The site on this TRASH domain-containing protein from Myxococcia posed a problem of mixed chemistry: a binder had to accommodate basic side chains on the strands, a largely nonpolar loop, and a helical surface where acids and bases lay side by side.

Target sequence: MLYDPICGRKVSAGSSGVICVEYKKRKYYFCSEGCRASFQREAERIRLHELARVGALLSSGKVRWGMA

Starting antibody Fv: VH: EVQLVQSGAEVKKPGSSVKVSCKASGGTISPYQISWVRQAPGQGLEWMGVIFPYDSDTNYAQKFQGRVTITADESTSTAYMELSSLRSEDTAVYYCARGPRLEIDETYWGQGTLVTVSS VL: NFMLTQPHSVSESPGKTVTISCTRSSGSIGEYGAQWYQQRPGSAPTTVIYENSFRPSGVPDRFSGSIDSSSNSASLTISGLKTEDEADYYCQSDDYTINIDVFGGGTKLTVL

A model of the two together, with the target as the first chain:
């Protein structure tokens, strides 16, 4: 299951109305155009925050990487 | 690690309202969903509703529609749940929970807030 | 909307294995996802399984989660039971299309 990086809503990649943007070889999914537009303004900050969060989870042993 | 810290226990009279706070320490609430769940004495967990703090959108369980209001204040990283027209059956421990942002992340729970409704 | 059905109680001896079921009435439980929470008396719930089968840090590997798509159910399995595992266990699932969460009724685990 995927999450909109702006608002935190769950989204399905195949649903109508879900917007996909590729940024630095990663796909991001949005529940709305408003969230997509906000992402465009903050994309690098969000990308780095998520990479740091994933890194912290992997190093703690909390995670099984099932996204990719 | 993120902690959700809730306001203290409350004793209320029937017909009044209660507002419980839930502060995320060491983090933000904006890119997360915040849920409220209650548990009456000896009973199970009951979902009350959710807020998406980024845009303040909410959804409430039908049972609480019209009596519950969930809000969030991004500047203080705090969510609130207000329940009005209290009855004795609203006596419960009220929990906030922060949903995952990544598929590989878990839900975090607050410590709970006991609300007692008695005459 | 949908329901999650759990047994009211289960019991087993220390060192043995118990399985707690959670059946979803509509929509694929495996695709929507299932979470398991442990609640000891007087304490807030804590996550023992998320996204069907993953364990948070600090949860022993004797806790495992699984999905049976044919019965549309999730299962929490606890092997090597310890007296400290005596608690209530709740499954939870959601419908993200309408932004609701549903909890099972809870299962009281007694370790004899």
């Amino acid at each position: 299951m995927l999450y909109d990086p702006i608002c935190g809503r769950k989204v399905s990649a195949g649903s109508s109305g879900v917007i996909c943007v590729e940024y630095k070889k990663r796909k991001y999914y949005f529940c709305s155009e408003g969230c997509r537009a906000s992402f465009q303004r903050e994309a690098e900050r969000i990308r780095l925050h998520e990479l740091a969060r994933v890194g912290a989870l992997l190093s703690s042993g909390k995670v099984r990487w099932g996204m990719a | 690690e993120v902690q959700l810290v809730q306001s203290g226990a409350e004793v209320k009279k029937p017909g009044s309202s209660v507002k419980v706070s839930c502060k995320a320490s060491g983090g933000t609430i904006s890119p997360y969903q915040i849920s409220w769940v209650r548990q009456a004495p000896g009973q199970g967990l009951e979902w009350m509703g959710v807020i998406f703090p980024y845009d303040s959108d909410t959804n409430y369980a039908q049972k609480f529609q019209g009596r519950v209001t969930i809000t969030a204040d991004e500047s203080t990283s705090t969510a609130y749940m207000e329940l009005s027209s209290l009855r004795s059956e609203d006596t419960a421990v009220y929990y906030c929970a922060r949903g995952p942002r990544l598929e590989i992340d878990e839900t975090y729970w607050g410590q709970g807030t006991l609300v007692t409704v008695s005459s | 909307n949908f329901m999650l059905t759990q047994p009211h109680s289960v019991s087993e001896s220390p060192g043995k294995t118990v399985t707690i079921s959670c059946t979803r009435s509509s929509g694929s439980i495996g695709e929507y996802g299932a979470q398991w929470y442990q609640q000891r008396p007087g304490s807030a719930p804590t996550t023992v399984i998320y996204e069907n089968s993953f364990r948070p840090s600090g949860v022993p590997d004797r806790f495992s989660g699984s999905i049976d798509s044919s019965s549309n159910s999730a299962s929490l399995t606890i092997s090597g039971l310890k007296t400290e595992d005596e608690a209530d266990y709740y499954c939870q699932s959601d419908d993200y299309t309408i932004n609701i969460d549903v909890f099972g009724g809870g299962t009281k685990l007694t370790v004899l």

All structures here were computed, and every effect on binding came from a computational score, not an experiment. H: and L: mark the antibody's heavy and light chains, each numbered sequentially, and target residues carry no prefix.

The first candidate combined H:Y32Q and H:E106R. H:Tyr32, in CDR-H1, only grazed Cys7, and H:Glu106, in CDR-H3, had no consistent partner. The pair scored below the starting design, which remained the current lead. The variant could not be placed reliably on the target, so its contacts offered no explanation.

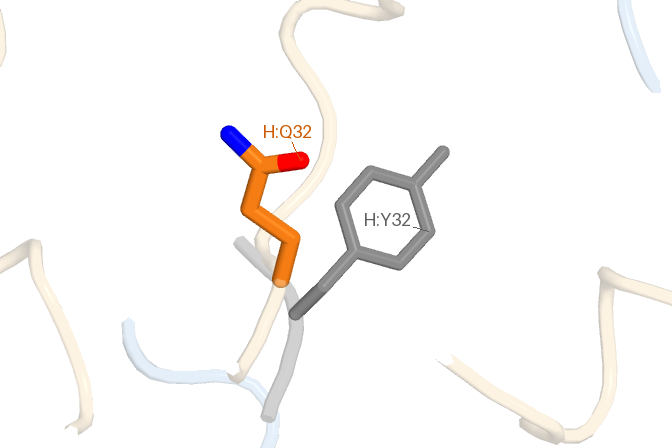
The H:Y32Q swap, with no target residue near enough to draw; close-ups show old side chains in gray, new ones in orange and target residues in blue. Dashes in these pictures mark polar contacts in a single prediction; the text goes by what most predictions agree on, which may be fewer bonds.

Next came H:S30R with H:Y54I. H:Ser30 in CDR-H1 brushed Ile6 and Cys7, while H:Tyr54 in CDR-H2 packed against both and hydrogen-bonded to Ser38. Predicted affinity was lower. No dependable pose emerged, though isoleucine's lack of a ring and a hydroxyl was one plausible cost.

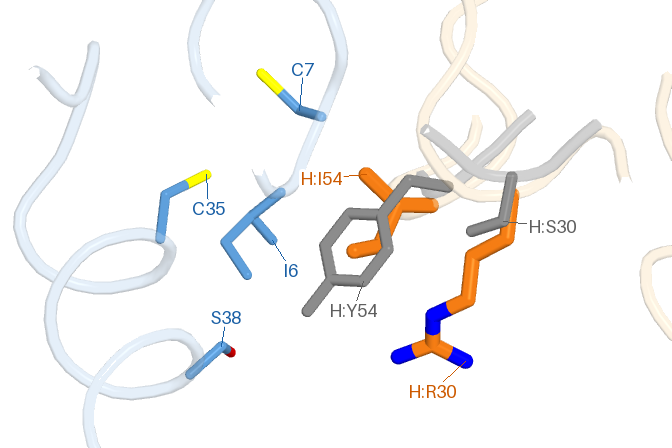
H:Y54I and H:S30R beside target Ile6, Cys7, Cys35 and Ser38.

H:P31Y replaced a CDR-H1 proline that skimmed the stretch from Pro5 to Gly8. This candidate outperformed the start in silico and became the current lead. The tyrosine packed against Ile6 and Ile46 and hydrogen-bonded to Arg45, while H:Tyr32 and H:Arg101 both picked up His49. An aromatic ring probably covered the nonpolar surface around Ile6 more fully than proline could.

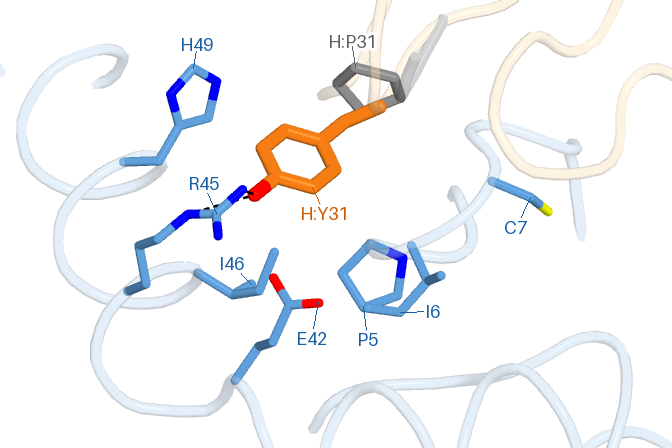
H:P31Y among target residues including Ile6, Arg45, Ile46 and His49.

On that background, H:R101G was paired with L:Y32H. H:Arg101 in CDR-H3 hydrogen-bonded to the Pro5 backbone, lay against Pro5, His49 and Glu50, and formed a salt bridge with Glu50. L:Tyr32 in CDR-L1 bonded to Lys10 through its own backbone. The calculation disfavored the pair. L:His32 kept that backbone bond, but H:Gly101 only just reached Tyr3, and the pose shifted. Emptying the space between the target's loop and helix was the likelier cause.

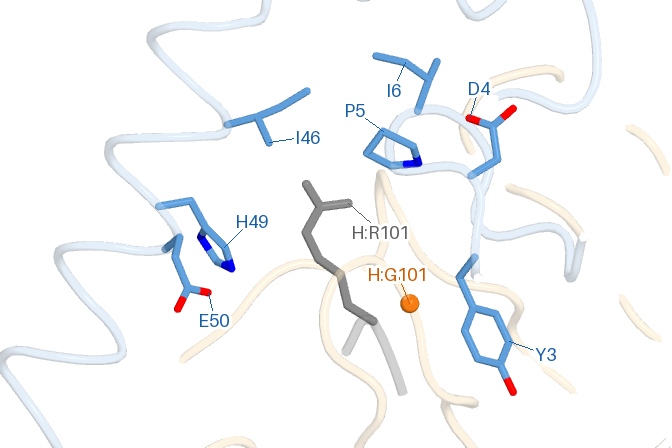
H:R101G with target Tyr3, Pro5, His49, Glu50 and their neighbors.

Another candidate joined H:S30R to H:L102N. H:Ser30 had no stable contact in the current lead, and H:Leu102 in CDR-H3 rested on Arg53. Predicted affinity was higher, and both swaps were carried forward. H:Arg30 formed a salt bridge with Glu42, despite the nearby positive charge of Arg45, and H:Tyr31 also settled against Glu42. H:Asn102 lightly touched Tyr3 and Glu50. The new charge pair may have helped, but this comparison could not divide the credit.

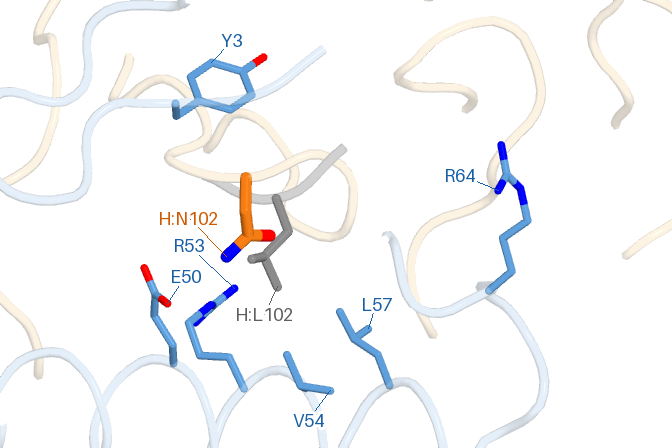
H:L102N near target residues including Tyr3, Glu50 and Arg53.

H:Y54I was then combined with L:E31H. By now H:Tyr54 packed against Ile6, Ser38 and Glu42 and hydrogen-bonded to Ser38 and Glu42, whereas L:Glu31 in CDR-L1 merely grazed Met1. The candidate scored below the current lead. H:Ile54 packed against Ile6 and Cys7 but offered nothing to the helix's polar side chains, and L:His31 remained marginal. The lost hydrogen bonds seemed the most likely explanation.

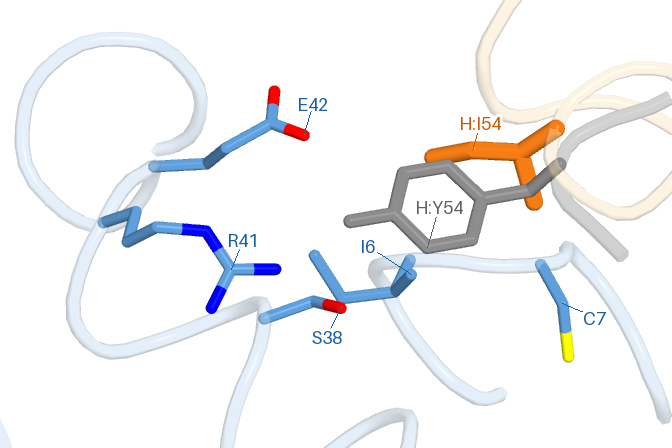
H:Y54I with target Ile6, Cys7, Ser38, Arg41 and Glu42.

The adjacent swaps H:N102P and H:E103D altered lightly engaged CDR-H3 residues: the asparagine brushed Tyr3 and Glu50, and the glutamate Met1, Tyr3 and Met67. Together they underperformed in silico. H:Pro102 packed against Tyr3, but H:Asp103 had no lasting partner, H:Pro100 lost its own Tyr3 packing, and H:Arg101 lost its bond to the Pro5 backbone. Proline's restricted geometry may have reshaped the loop at its neighbors' expense.

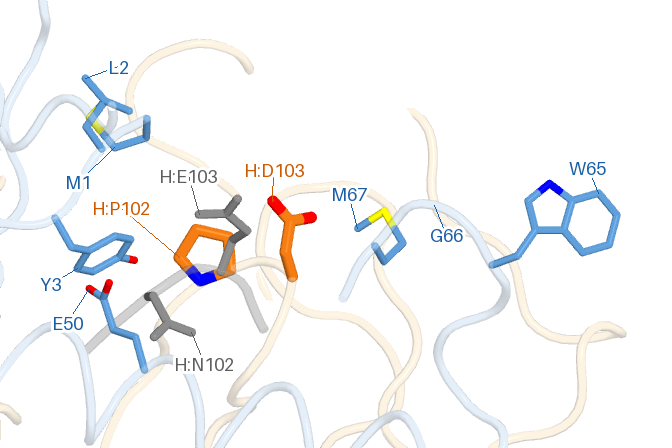
H:N102P and H:E103D near target residues including Met1, Tyr3, Glu50 and Met67.

H:R30W alone exchanged the arginine that paired with Glu42 and sat close to Arg45. Predicted affinity was lower than the current lead's. The tryptophan made only glancing contact with Ile6, and H:Tyr31 no longer packed against Ile46. The salt bridge was apparently worth more than added bulk or relief from repulsion by Arg45.

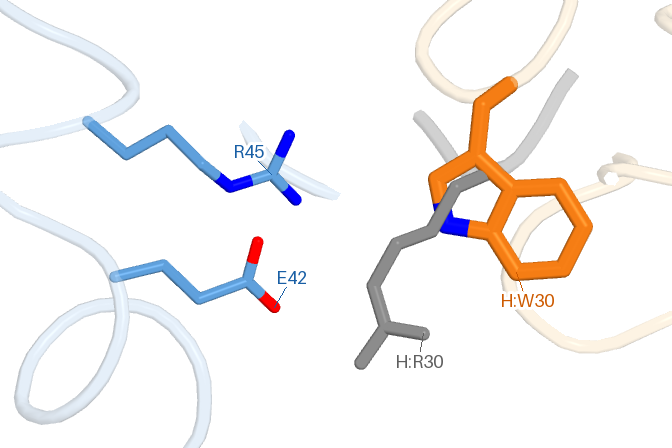
H:R30W beside target Glu42 and Arg45.

In CDR-H2, H:Y54P and H:D57S replaced the tyrosine lying against Ile6, Ser38 and Glu42 and an aspartate salt-bridged to Arg9. This candidate scored far below the current lead, and its position on the target was uncertain. Removing a ring, a hydroxyl and a charge while constraining the backbone could have undermined the whole loop, though neither swap was tested alone.

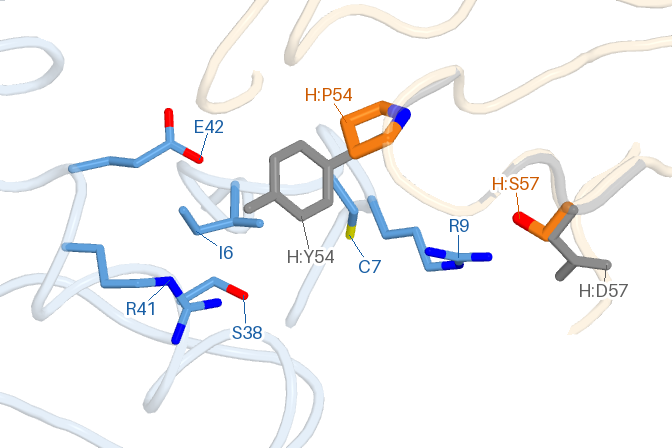
H:Y54P and H:D57S laid onto the earlier design's pose, near target residues including Ile6, Arg9, Ser38 and Glu42.

H:F52S and L:D94E both concerned the target's basic strand. H:Phe52 in CDR-H2 lay against Arg9, and L:Asp94 in CDR-L3 packed and formed a salt bridge with Lys10. The calculation strongly disfavored the combination and gave no trustworthy pose. Serine may have left Arg9 without a flat surface to rest on, or glutamate's extra length may have misplaced its charge.

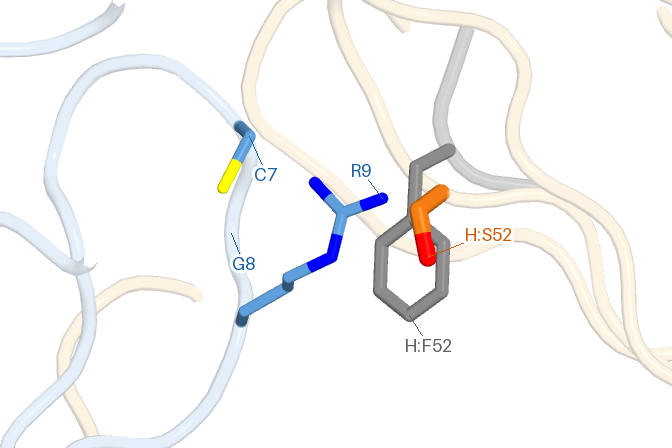
H:F52S laid onto the earlier design's pose, with target Cys7, Gly8 and Arg9.

H:R30S restored serine in place of the arginine paired with Glu42, and L:G30E changed a CDR-L1 glycine that had no regular contact. The candidate underperformed the current lead in silico. Neither new residue engaged the target, and H:Tyr31 lost its packing against Glu42. Taken with the tryptophan result, this suggested that the arginine was useful, although the light-chain swap could have contributed.

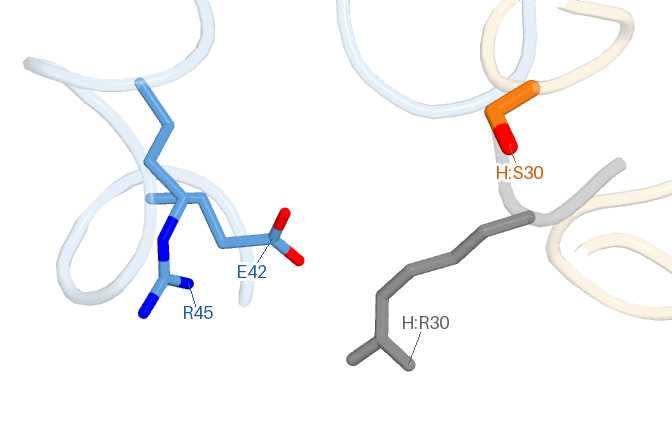
H:R30S with target Glu42 and Arg45.

L:E51L put leucine in place of a CDR-L2 glutamate that hydrogen-bonded to Tyr3. Predicted affinity was much lower. Leucine scarcely reached Tyr3, and the heavy chain lost contacts too: H:Pro100 packing against Tyr3, H:Arg101 packing against Pro5, and the H:Tyr32 bond to His49. The carboxylate may have held the tyrosine hydroxyl in a way that organized the surrounding interface.

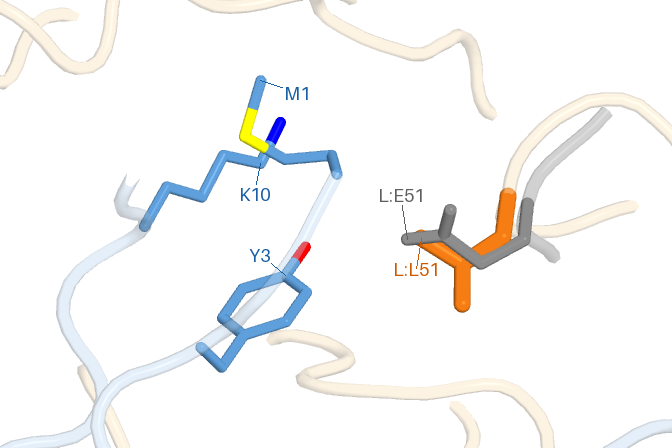
L:E51L beside target Met1, Tyr3 and Lys10.

H:Y31H exchanged the ring that packed against Ile6, Glu42 and Ile46 and hydrogen-bonded to Glu42. It scored about level with the current lead and was not kept. Histidine still packed against Ile6 and added a hydrogen bond to that residue's backbone, perhaps offsetting the contacts lost along the helix.

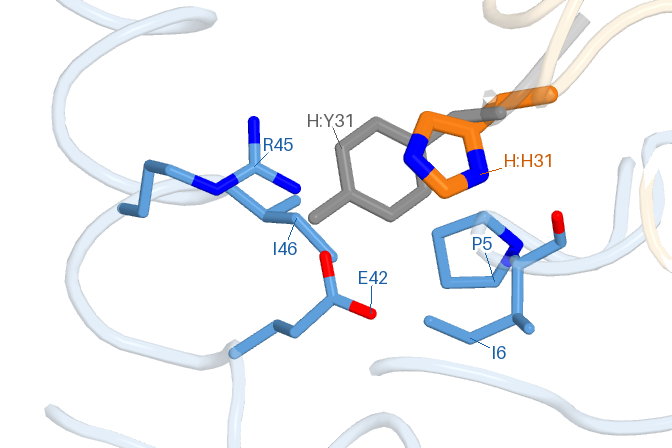
H:Y31H with target Pro5, Ile6, Glu42, Arg45 and Ile46.

L:P56N changed a CDR-L2 proline in slight contact with Lys62. Predicted affinity was essentially unchanged, so the proline stayed. The asparagine had no persistent partner, as might be expected at the rim of an interface. Elsewhere, H:Glu106 gained a salt bridge to Lys62 and H:Tyr54 lost its bond to Ser38.

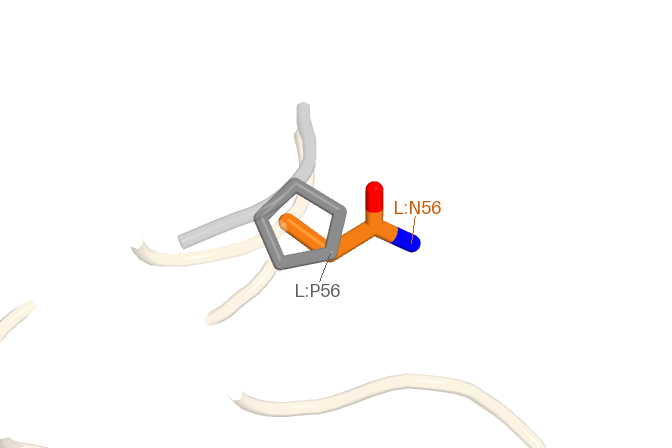
L:P56N with the old binder laid onto the new pose and no target residue near enough to draw.

H:R101W was tested with L:Y96F. H:Arg101 bonded to the Pro5 backbone, packed against Pro5 and His49, and paired with Glu50, while L:Tyr96 in CDR-L3 rested on Met1 and Lys10. The calculation favored this candidate, making it the current lead. H:Trp101 gave up the salt bridge but kept the backbone bond, and it packed across Pro5, Ile46, His49 and Glu50. L:Phe96 retained the tyrosine's contacts. An indole, which combines a broad face with a hydrogen-bond donor, plausibly suited this space, though the two swaps were not separated.

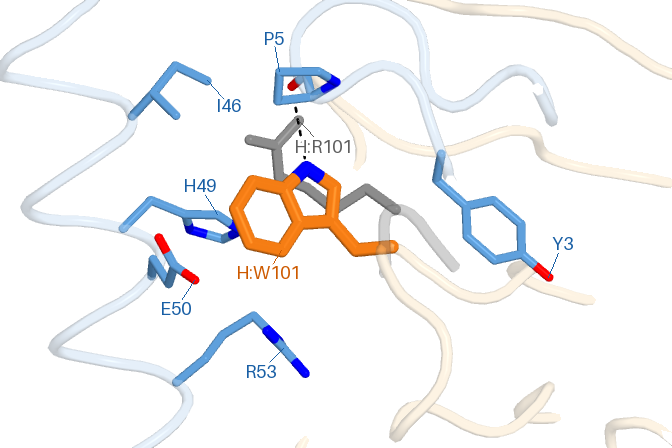
H:R101W among target Tyr3, Pro5, Ile46, His49, Glu50 and Arg53.

That candidate ranked highest in the series, carrying H:S30R, H:P31Y, H:R101W, H:L102N and L:Y96F. It scored far above the start, and its interface was predicted with moderate confidence.

Final sequence: VH: EVQLVQSGAEVKKPGSSVKVSCKASGGTIRYYQISWVRQAPGQGLEWMGVIFPYDSDTNYAQKFQGRVTITADESTSTAYMELSSLRSEDTAVYYCARGPWNEIDETYWGQGTLVTVSS VL: NFMLTQPHSVSESPGKTVTISCTRSSGSIGEYGAQWYQQRPGSAPTTVIYENSFRPSGVPDRFSGSIDSSSNSASLTISGLKTEDEADYYCQSDDFTINIDVFGGGTKLTVL

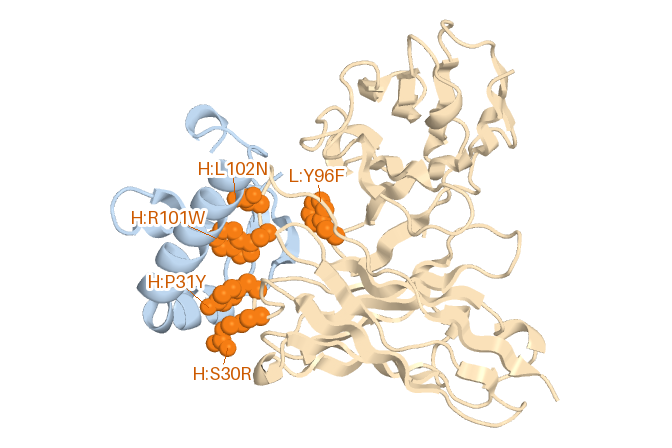
The final complex, with the target in pale blue, the binder in pale orange and side chains that differ from the start as orange spheres.

Overall, the predictions favored aromatic side chains that could also hydrogen-bond where the Pro5 and Ile6 loop met the helix: tyrosine or histidine at H:31, tyrosine at H:54, and tryptophan at H:101, the last tested only alongside L:Phe96. Around these they favored complementary polar groups, notably H:Arg30 opposite Glu42 and L:Glu51 opposite Tyr3. Along the basic strand, the leading designs kept H:Phe52, H:Asp55 and H:Asp57 at Arg9, and L:Asp94 and an aromatic L:96 at Lys10, while H:Asp105 paired with Arg53 on the helix.

The calculation disfavored trading charge for nonpolar bulk at two positions, strongly for leucine at L:51 and less so for tryptophan at H:30. On the less certain evidence of paired swaps, it also argued against removing the rings at H:52 and H:54, reducing H:101 to glycine, or introducing proline at H:54 or H:102.